The target is an interferon tau-like protein from the elephant shark, Callorhinchus milii. Its site is a mostly helical surface where hydrophobic side chains lie among polar and charged ones, many of them basic. The binder is a 71-residue minibinder that faces it with its second and third helices. All structures and binding changes described here are computed predictions, not experimental observations.

Target sequence: MAVHYQCGLSLFAMLCVSLTLGCSTLRLQKILIATTLNTLDEMGGRVPRHCVAVGAEQGIASPDLRLLLQPLQNNDRILLLHKTFQHLNKIFHKNMKSVTWDLTQVNHFRELLVTQRDVVKDCIHDSASDSKLSALSTIHTYFRKLQNFLKAKRYSACAWEVIRMETRAHLQQILILTARMTKGN

Starting binder: DFDIDKVKKKVKKMAKEFKKKGVSDPEGLERILDFLMDVFDRLAAQGESDEVLMAVVRLIDKVARKLLKLQ

In silico complex, binder last:
């Protein structure tokens, strides 16, 4: 793809500057998360009622990212957000042949996940803090369980709907967390 | 008190005013985005329902995508 950039003096100029200078603003990250969240909703529509029960029966304890990330310093939150998007990227590039989701929206969602993984990565600074280790372990264990669930269900349509519900909750939690960040300081 | 219909009406009004000037300009759409993000933050702080919060998210996405088209 030739980069026919639309780097004006607007929203996307801020994104282009962040990619060049290595960190996006909180404002741009909020916009990207909101766009990603809506794209996730639009690609699959209403979750079939019977698929909701499949998720509940698996007993995967979903962490509340707001509670997990809230006590951490911003550098550590950014690292954990990067790890979260890294895991989501891996999951959503797996076999989706069973779903009847809108393929154009699925492709857009995948592109948004790549963008957010990379944009957040550019904001990471080295930290010697031990406070993030428990949160990193929690996120790693959770996403490993999600990947194992998806594989055990043979990438079925209902298993993907469970992944979509989990992902939706996490994106909403991240978006709400960014609201606290803009007001807290 | 904010409600979804009031937010939608404000977004439509702002977009219509920018369209009357010939082409919606990026600065106008940026102001609409800032307004919508502030609305989301306030509704989230009040503990508003998922349905209400997602209605605002849909509006943010719509405005952001229009801004992208103008770039």
């Amino acid at each position: 793809m030739a980069v026919h950039y639309q780097c004006g003096l607007s929203l996307f100029a801020m994104l282009c500057v962040s990619l060049t200078l290595g960190c996006s603003t909180l404002r741009l990250q909020k916009i990207l998360i909101a766009t990603t969240l809506n794209t996730l909703d639009e690609m699959g529509g209403r979750v079939p009622r019977h698929c909701v029960a499949v998720g509940a029966e698996q007993g995967i304890a979903s962490p509340d990212l707001r509670l997990l990330l809230q006590p951490l310093q911003n550098n550590d939150r950014i690292l954990l957000l990067h790890k979260t998007f890294q895991h989501l990227n891996k999951i959503f590039h797996k076999n989706m042949k069973s779903v009847t989701w809108d393929l154009t929206q699925v492709n857009h969602f995948r592109e948004l996940l790549v963008t957010q993984r990379d944009v957040v990565k550019d904001c990471i600074h080295d930290s010697a803090s031990d406070s993030k280790l428990s949160a990193l372990s929690t996120i790693h264990t959770y996403f490993r369980k999600l990947q194992n669930f998806l594989k055990a269900k043979r990438y079925s349509a209902c298993a993907w709907e469970v992944i979509r519900m989990e992902t939706r909750a996490h994106l909403q939690q991240i978006l709400i967390l960014t609201a606290r960040m803009t007001k807290g300081n | 008190d904010f409600d979804i219909d009031k937010v939608k009406k404000k977004v439509k009004k702002m977009a219509k005013e920018f369209k009357k000037k010939g082409v919606s300009d990026p600065e106008g759409l940026e102001r609409i985005l800032d307004f919508l993000m502030d609305v989301f933050d306030r509704l989230a702080a009040q503990g508003e329902s998922d349905e209400v919060l997602m209605a605002v998210v849909r509006l943010i996405d719509k405005v952001a995508r229009k801004l992208l088209k103008l770039q």

Trial 1 makes Asp34Thr and Arg58Gly in the starting binder. Asp34, on helix 2, forms a salt bridge with target Arg27, while Arg58, on helix 3, only grazes target Asn38. The pair is expected to weaken the complex. Thr34 keeps a hydrogen bond to the arginine but offers no countercharge, and glycine may destabilize helix 3, so either could be responsible.

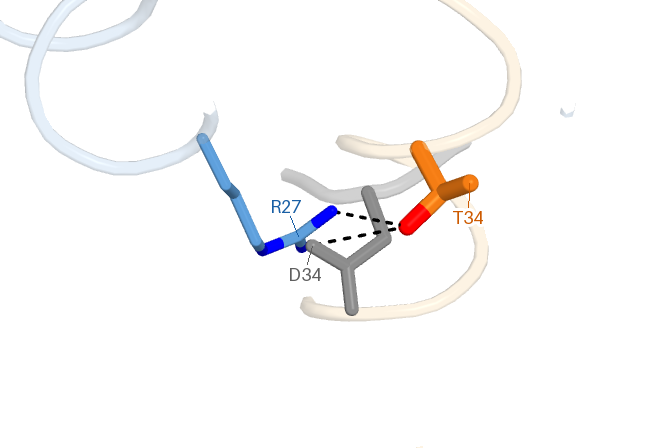
Asp34Thr beside target Arg27, with the old side chain gray, the new one orange and target residues blue. The close-ups each come from a single predicted structure, whose polar contacts are dashed; the description keeps to bonds found in a majority of the models.

Trial 2 combines Glu30Gln with Arg58Gln. Glu30, on helix 2, also pairs with target Arg27, and Arg58 again lies at the edge of target Asn38. As I read the prediction, this is a large loss for binding. Both glutamines make only glancing contact. Glutamine has nearly the shape of glutamate, which suggests that the missing charge matters, though the Arg58 edit may contribute.

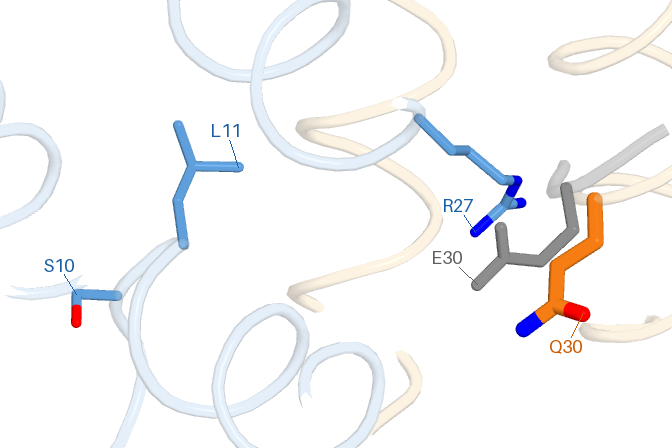
Glu30Gln with target Ser10, Leu11 and Arg27.

Trial 3 makes Ala64Gly and Lys69Ala on helix 3. Ala64 brushes target Leu11, Ile31 and Thr35, and Lys69 has no lasting contact. Predicted binding is better than that of the starting design, and both edits are carried forward.

Gly64 just reaches target Ile31, Ala69 stays clear, and the binder shifts. Its Asp34 switches from target Arg27 to Lys30, and its Met37 leaves target Arg27 and Ile31 for Leu175 and Ala179. Removing a methyl group may let the helices settle differently, but neither edit is tested alone.

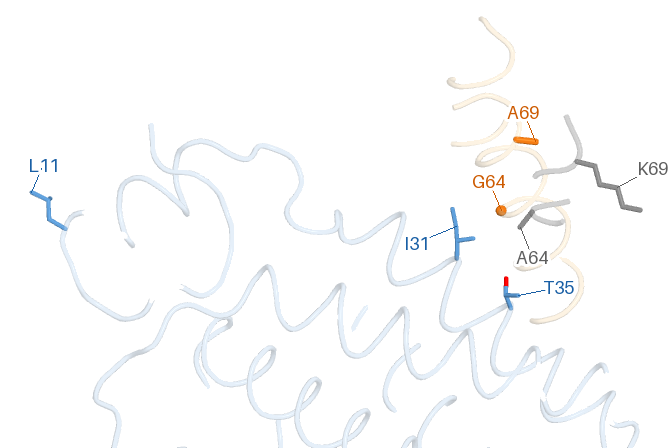
Ala64Gly and Lys69Ala, with target Leu11, Ile31 and Thr35.

Trial 4 brings Glu30Tyr and Leu67Met. Glu30 rests against target Arg27 and pairs with its charge, while Leu67, on helix 3, skims target Arg27 and Ile31. With these edits in place, the binder is predicted to hold the target more loosely. Tyr30 still lies against the arginine, and Met67 loses touch. The binder's Asp34 regains a salt bridge to target Arg27, but that apparently does not make up for the losses.

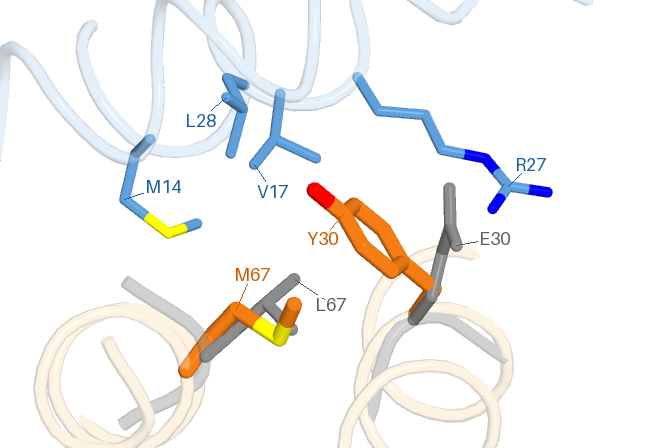
Glu30Tyr and Leu67Met near target Met14, Val17, Arg27 and Leu28, with the old binder laid onto the new pose.

Trial 5 makes Val57Thr and Arg65Ser on helix 3. Val57 sits against target Ala34 and Leu37, and Arg65 lightly touches target Ile31 and Thr35. The mutant is predicted to bind far less avidly than the best design so far. The new residues keep the same neighbours, so the contacts alone do not explain it. Threonine may be putting a hydroxyl where the hydrophobic patch favors a methyl.

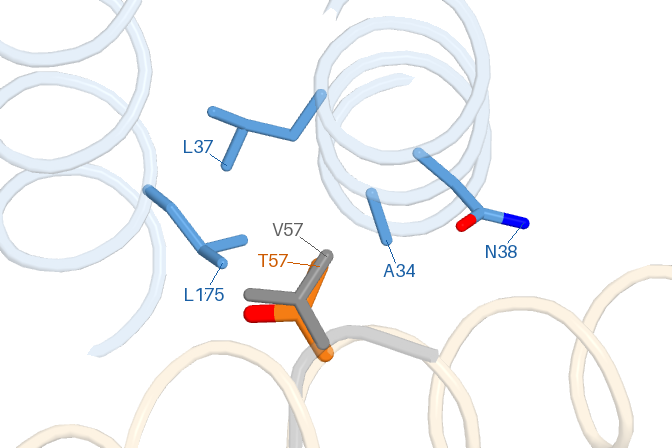
Val57Thr among target Ala34, Leu37, Asn38 and Leu175.

Trial 6 pairs Val57Tyr with Gly64Tyr. Val57 covers target Ala34 and Leu37, and Gly64 lies just off target Ile31. When these enter the best design so far, predicted binding declines sharply. No reliable bound arrangement emerges, so there are no new contacts to read. Two large rings replacing small residues probably cannot fit between the helices.

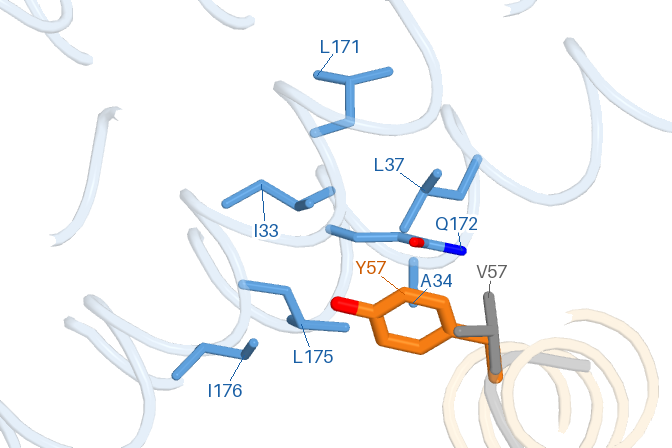
Val57Tyr laid onto the earlier design's pose, near target Ala34, Leu37, Gln172 and Leu175.

Trial 7 makes Asp61Lys and Arg65Met. Asp61, on helix 3, lies against target Ala34, Thr35 and Asn38 and hydrogen-bonds to the latter two, while Arg65 grazes target Ile31 and Thr35. The edits are expected to weaken the complex greatly, and the binder cannot be placed with confidence. A long, positive lysine may be awkward in this close polar contact. Both replacements of Arg65 have also fared badly, so its loss may count too.

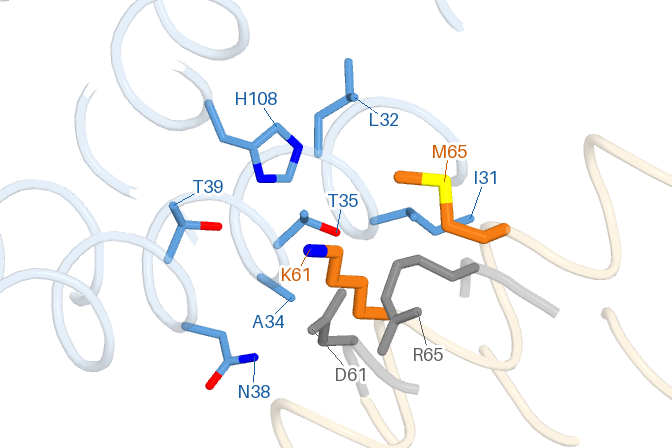
Asp61Lys and Arg65Met laid onto the earlier design's pose, near target Ile31, Ala34, Thr35 and Asn38.

Trial 8 combines Glu30Leu and Ile60Asn. Glu30 holds its salt bridge to target Arg27, and Ile60, on helix 3, covers target Ala34. I read this as a large predicted loss for binding, with no trustworthy placement of the binder. The likely trouble is mismatched chemistry at both spots: a hydrocarbon facing a charge, and an amide facing a methyl group.

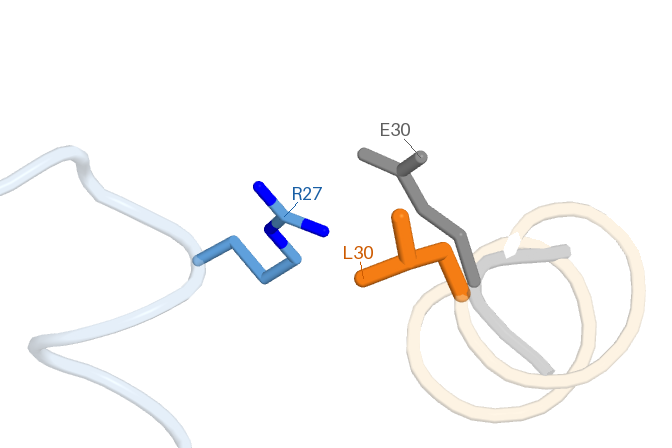
Glu30Leu laid onto the earlier design's pose, beside target Arg27.

Trial 9 makes Met54Leu and Arg58Tyr on helix 3. Met54 lies across target Leu37 and Asp41, and in the current pose Arg58 forms a salt bridge with that same aspartate. Predicted binding is far worse than that of the best design so far, and the bound geometry is uncertain. Tyrosine cannot supply the positive charge, and branched leucine may fit less well than flexible methionine.

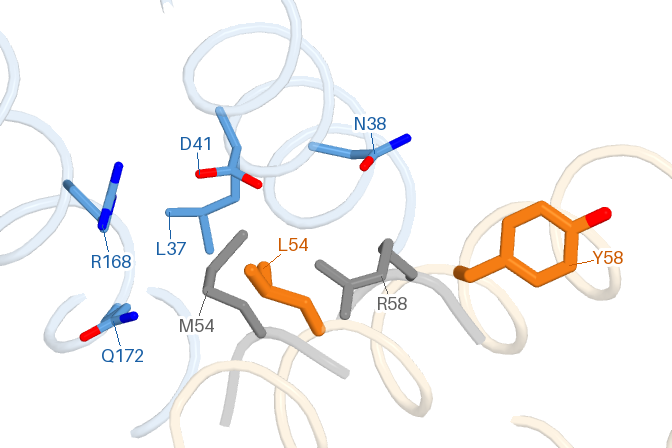
Met54Leu and Arg58Tyr laid onto the earlier design's pose, near target Leu37, Asn38, Asp41 and Arg168.

Trial 10 makes Met54Glu and Arg58His, changing the same two residues that meet target Leu37 and Asp41. With this pair, the binder is predicted to bind much more loosely. Glu54 gains a salt bridge to target Arg168, but leaves target Leu37 and sits close to the like charge of target Asp41. His58 hydrogen-bonds to target Asn38 instead. The target's aspartate thus trades a positive partner for a negative neighbour, which probably outweighs the new bonds.

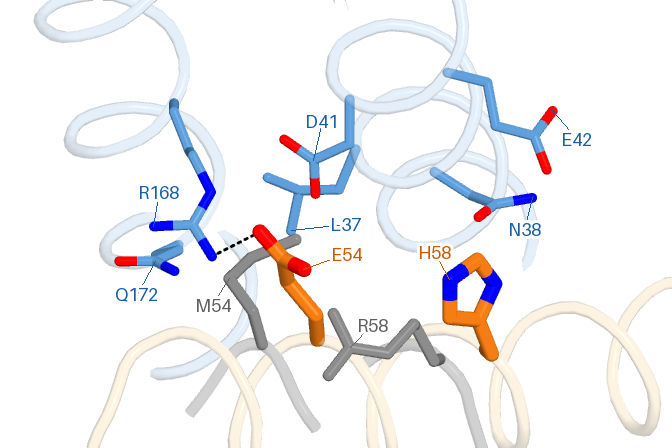
Met54Glu and Arg58His among target Leu37, Asn38, Asp41 and Arg168.

Trial 11 brings Glu30Trp and Arg58Ser, replacing the residues that pair with target Arg27 and Asp41, respectively. The mutant should, by prediction, bind far less avidly. Trp30 lies on target Ile31 and Ser58 has no stable partner. The binder shifts, its Asp34 returning to target Arg27 and its Met37 leaving target Leu175 and Ala179. The added hydrophobic contact seems poor compensation for the lost charge pairs.

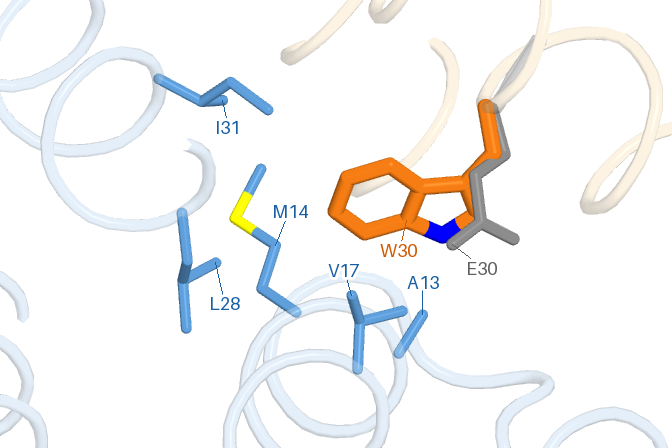
Glu30Trp near target Met14, Leu28 and Ile31, with the old binder laid onto the new pose.

Trial 12 makes Phe40Ile and Leu53Gln. Phe40, on helix 2, spreads over target Gln172, Leu175 and Ile176, while Leu53, on helix 3, grazes target Gln172. When they are introduced, predicted binding holds roughly steady, and the edits are not kept. Ile40 retains only target Ile176, Gln53 stays peripheral, and the binder's Asp50 loses its salt bridge to target Arg168. The contacts do not explain why this costs so little.

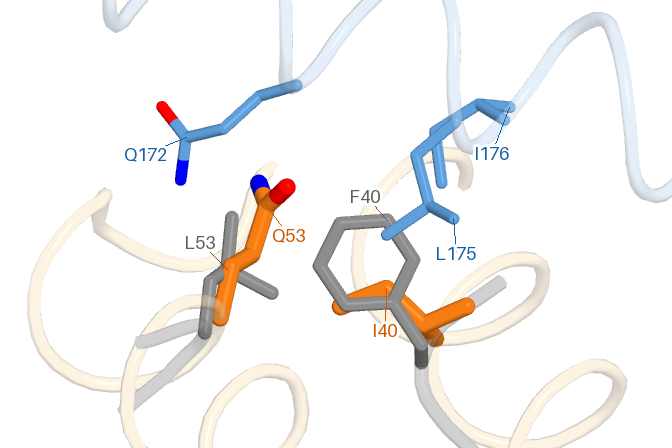
Phe40Ile and Leu53Gln facing target Gln172, Leu175 and Ile176.

Trial 13 makes Met37Leu and Ala45Asp on helix 2. Met37 nestles against target Lys30, Leu175 and Ala179, and Ala45 just reaches target Arg180. The pair is expected to strengthen the complex, and both edits join the best design so far.

The binder's Leu37 keeps the methionine's partners with a less flexible side chain. Asp45 forms salt bridges with target Arg66 and Arg180, and the binder's Met54 gains contact with target Arg168. Placing an acid beside these arginines is the most visible explanation, though the leucine may share the credit.

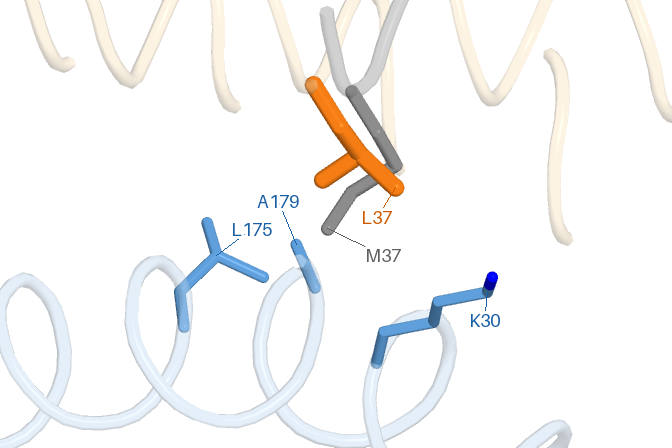
Met37Leu against target Lys30, Leu175 and Ala179.

Trial 14 combines Glu30Asn and Leu68Met. Glu30 pairs with target Arg27, and Leu68, on helix 3, rests on target Leu28 and Ile31. To my eye, the prediction is a loss for binding. Asn30 hydrogen-bonds to the arginine without balancing its charge, and Met68 instead meets the target stretch from Leu11 to Met14. The binder's Leu37 also loses target Leu175 and Ala179, so both charge pairing and packing may suffer.

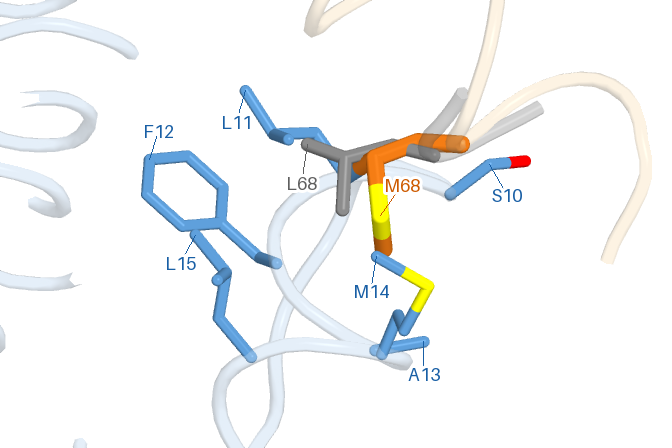
Leu68Met beside target Leu11, Phe12, Ala13 and Met14, with the old binder laid onto the new pose.

Trial 15 makes Val23Ile in a loop and Val52Ala on helix 3. Neither valine has a persistent contact with the target. Predicted binding is about on par with that of the best design so far, which stays unchanged. The replacements also make no steady contact, presumably leaving the interface undisturbed.

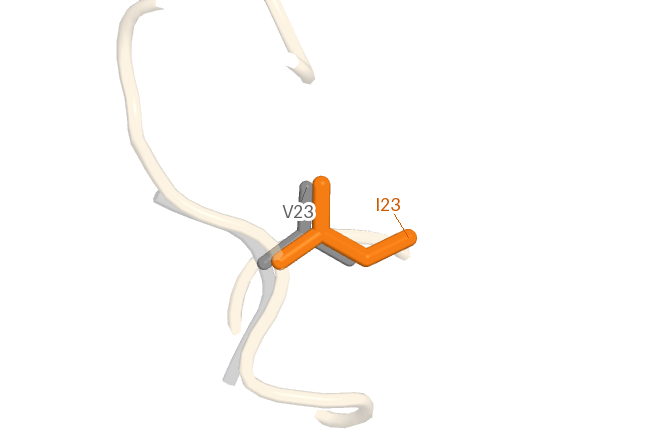
Val23Ile, with no target residue close enough to be drawn.

Trial 16 brings Asp38Ser and Met54Tyr. Asp38, on helix 2, pairs with Lys183 in a target loop, and Met54 touches target Leu37, Asp41 and Arg168. With these edits, the binder is predicted to bind much more loosely. Ser38 loses the salt bridge, and Tyr54 keeps target Asp41 and Arg168 but misses Leu37. A rigid ring may be unable to follow the surface as methionine does.

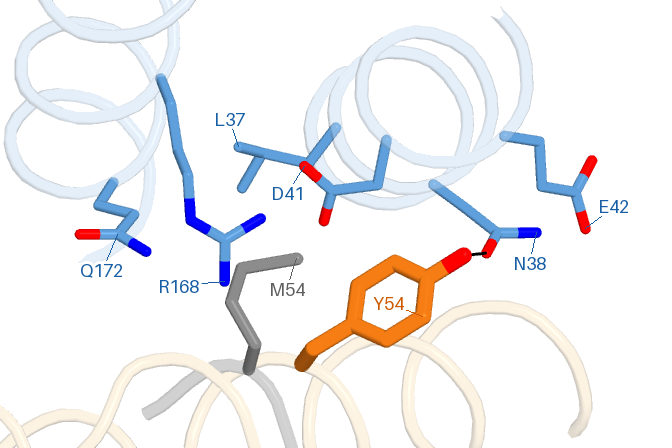
Met54Tyr among target Leu37, Asn38, Asp41 and Arg168.

Trial 17 makes Asp38Glu and Asp61Gly. Asp38 pairs with target Lys183, and Asp61 hydrogen-bonds to target Thr35 and Asn38. The mutant is predicted to bind about as well as the best design so far, and is not carried forward.

Glu38 has no steady partner, and Gly61 only skims the target. The binder shifts, its Leu37 moving to target Ile31, its Phe40 reaching target Ala179 and its Asp34 pairing with target Arg27. This rearrangement may compensate. Neither aspartate appears indispensable, which points toward Met54Tyr as the main cost in trial 16.

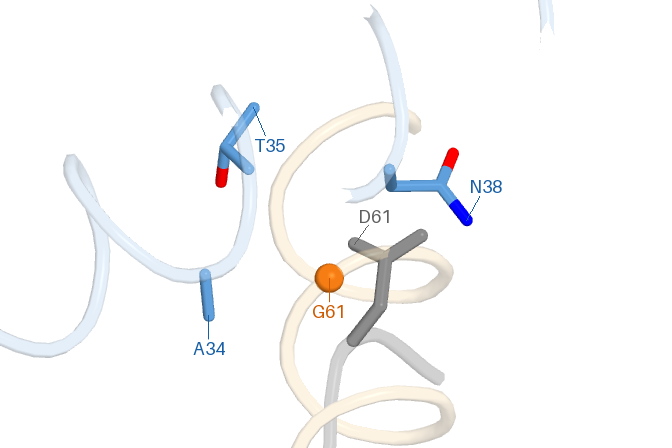
Asp61Gly facing target Ala34, Thr35 and Asn38.

Trial 18 combines Leu53Glu and Leu68Met. Leu53 grazes target Gln172, and Leu68 covers target Leu28 and Ile31. When these are introduced, predicted binding falls steeply. Glu53 gains a hydrogen bond to target Gln172, but Met68 keeps only target Ile31. The binder's Leu37 loses target Leu175 and Ala179, and its Asp45 loses target Arg66. Since glutamine was tolerated at 53, the added charge is suspect, as is Met68, present in both this trial and trial 14.

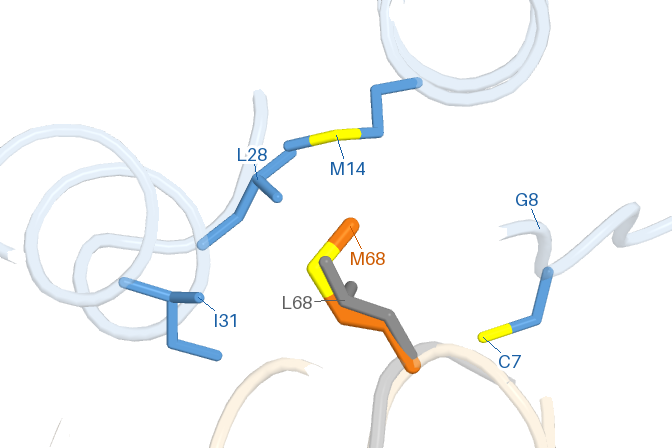
Leu68Met near target Met14, Leu28 and Ile31, with the old binder laid onto the new pose.

The best design overall comes from trial 13 and carries Met37Leu, Ala45Asp, Ala64Gly and Lys69Ala. It is predicted to bind better than the start, with a confidently modelled interface.

Final binder: DFDIDKVKKKVKKMAKEFKKKGVSDPEGLERILDFLLDVFDRLADQGESDEVLMAVVRLIDKVGRKLLALQ

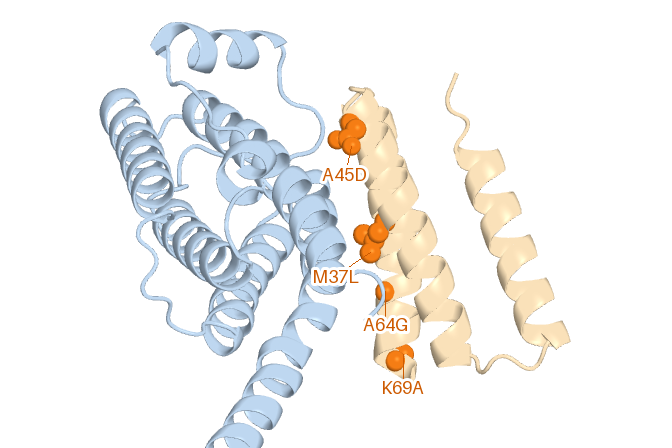
The final complex, with the target pale blue, the binder pale orange and side chains that differ from the start as orange spheres.

For this target, the predictions favor a hydrophobic centre bordered by matched charges, although paired edits leave individual contributions uncertain. On helix 2, the binder's Leu33 covers target Ile31, while its Leu37 and Phe40 cover the patch around target Leu175, Ile176 and Ala179, with isoleucine tolerated at 40. On helix 3, they favor flexible Met54 and compact, nonpolar Val57 and Ile60 over target Leu37 and Ala34, a tiny residue at 64, and Leu68 against target Leu28 and Ile31.

Around that centre, the favored binder presents Glu30 to target Arg27, Asp34 to target Lys30, Asp45 to target Arg66 and Arg180, and Arg58 to target Asp41. Every variant replacing Glu30 or Arg58 fares worse, whereas the polar contacts of binder Asp38, Asp50 and Asp61 seem more negotiable. The predictions argue against bulky rings at binder positions 54, 57 and 64, polar groups at 57 and 60, acids at 53 and 54, lysine at 61, methionine at 68 and, more tentatively, giving up Arg65.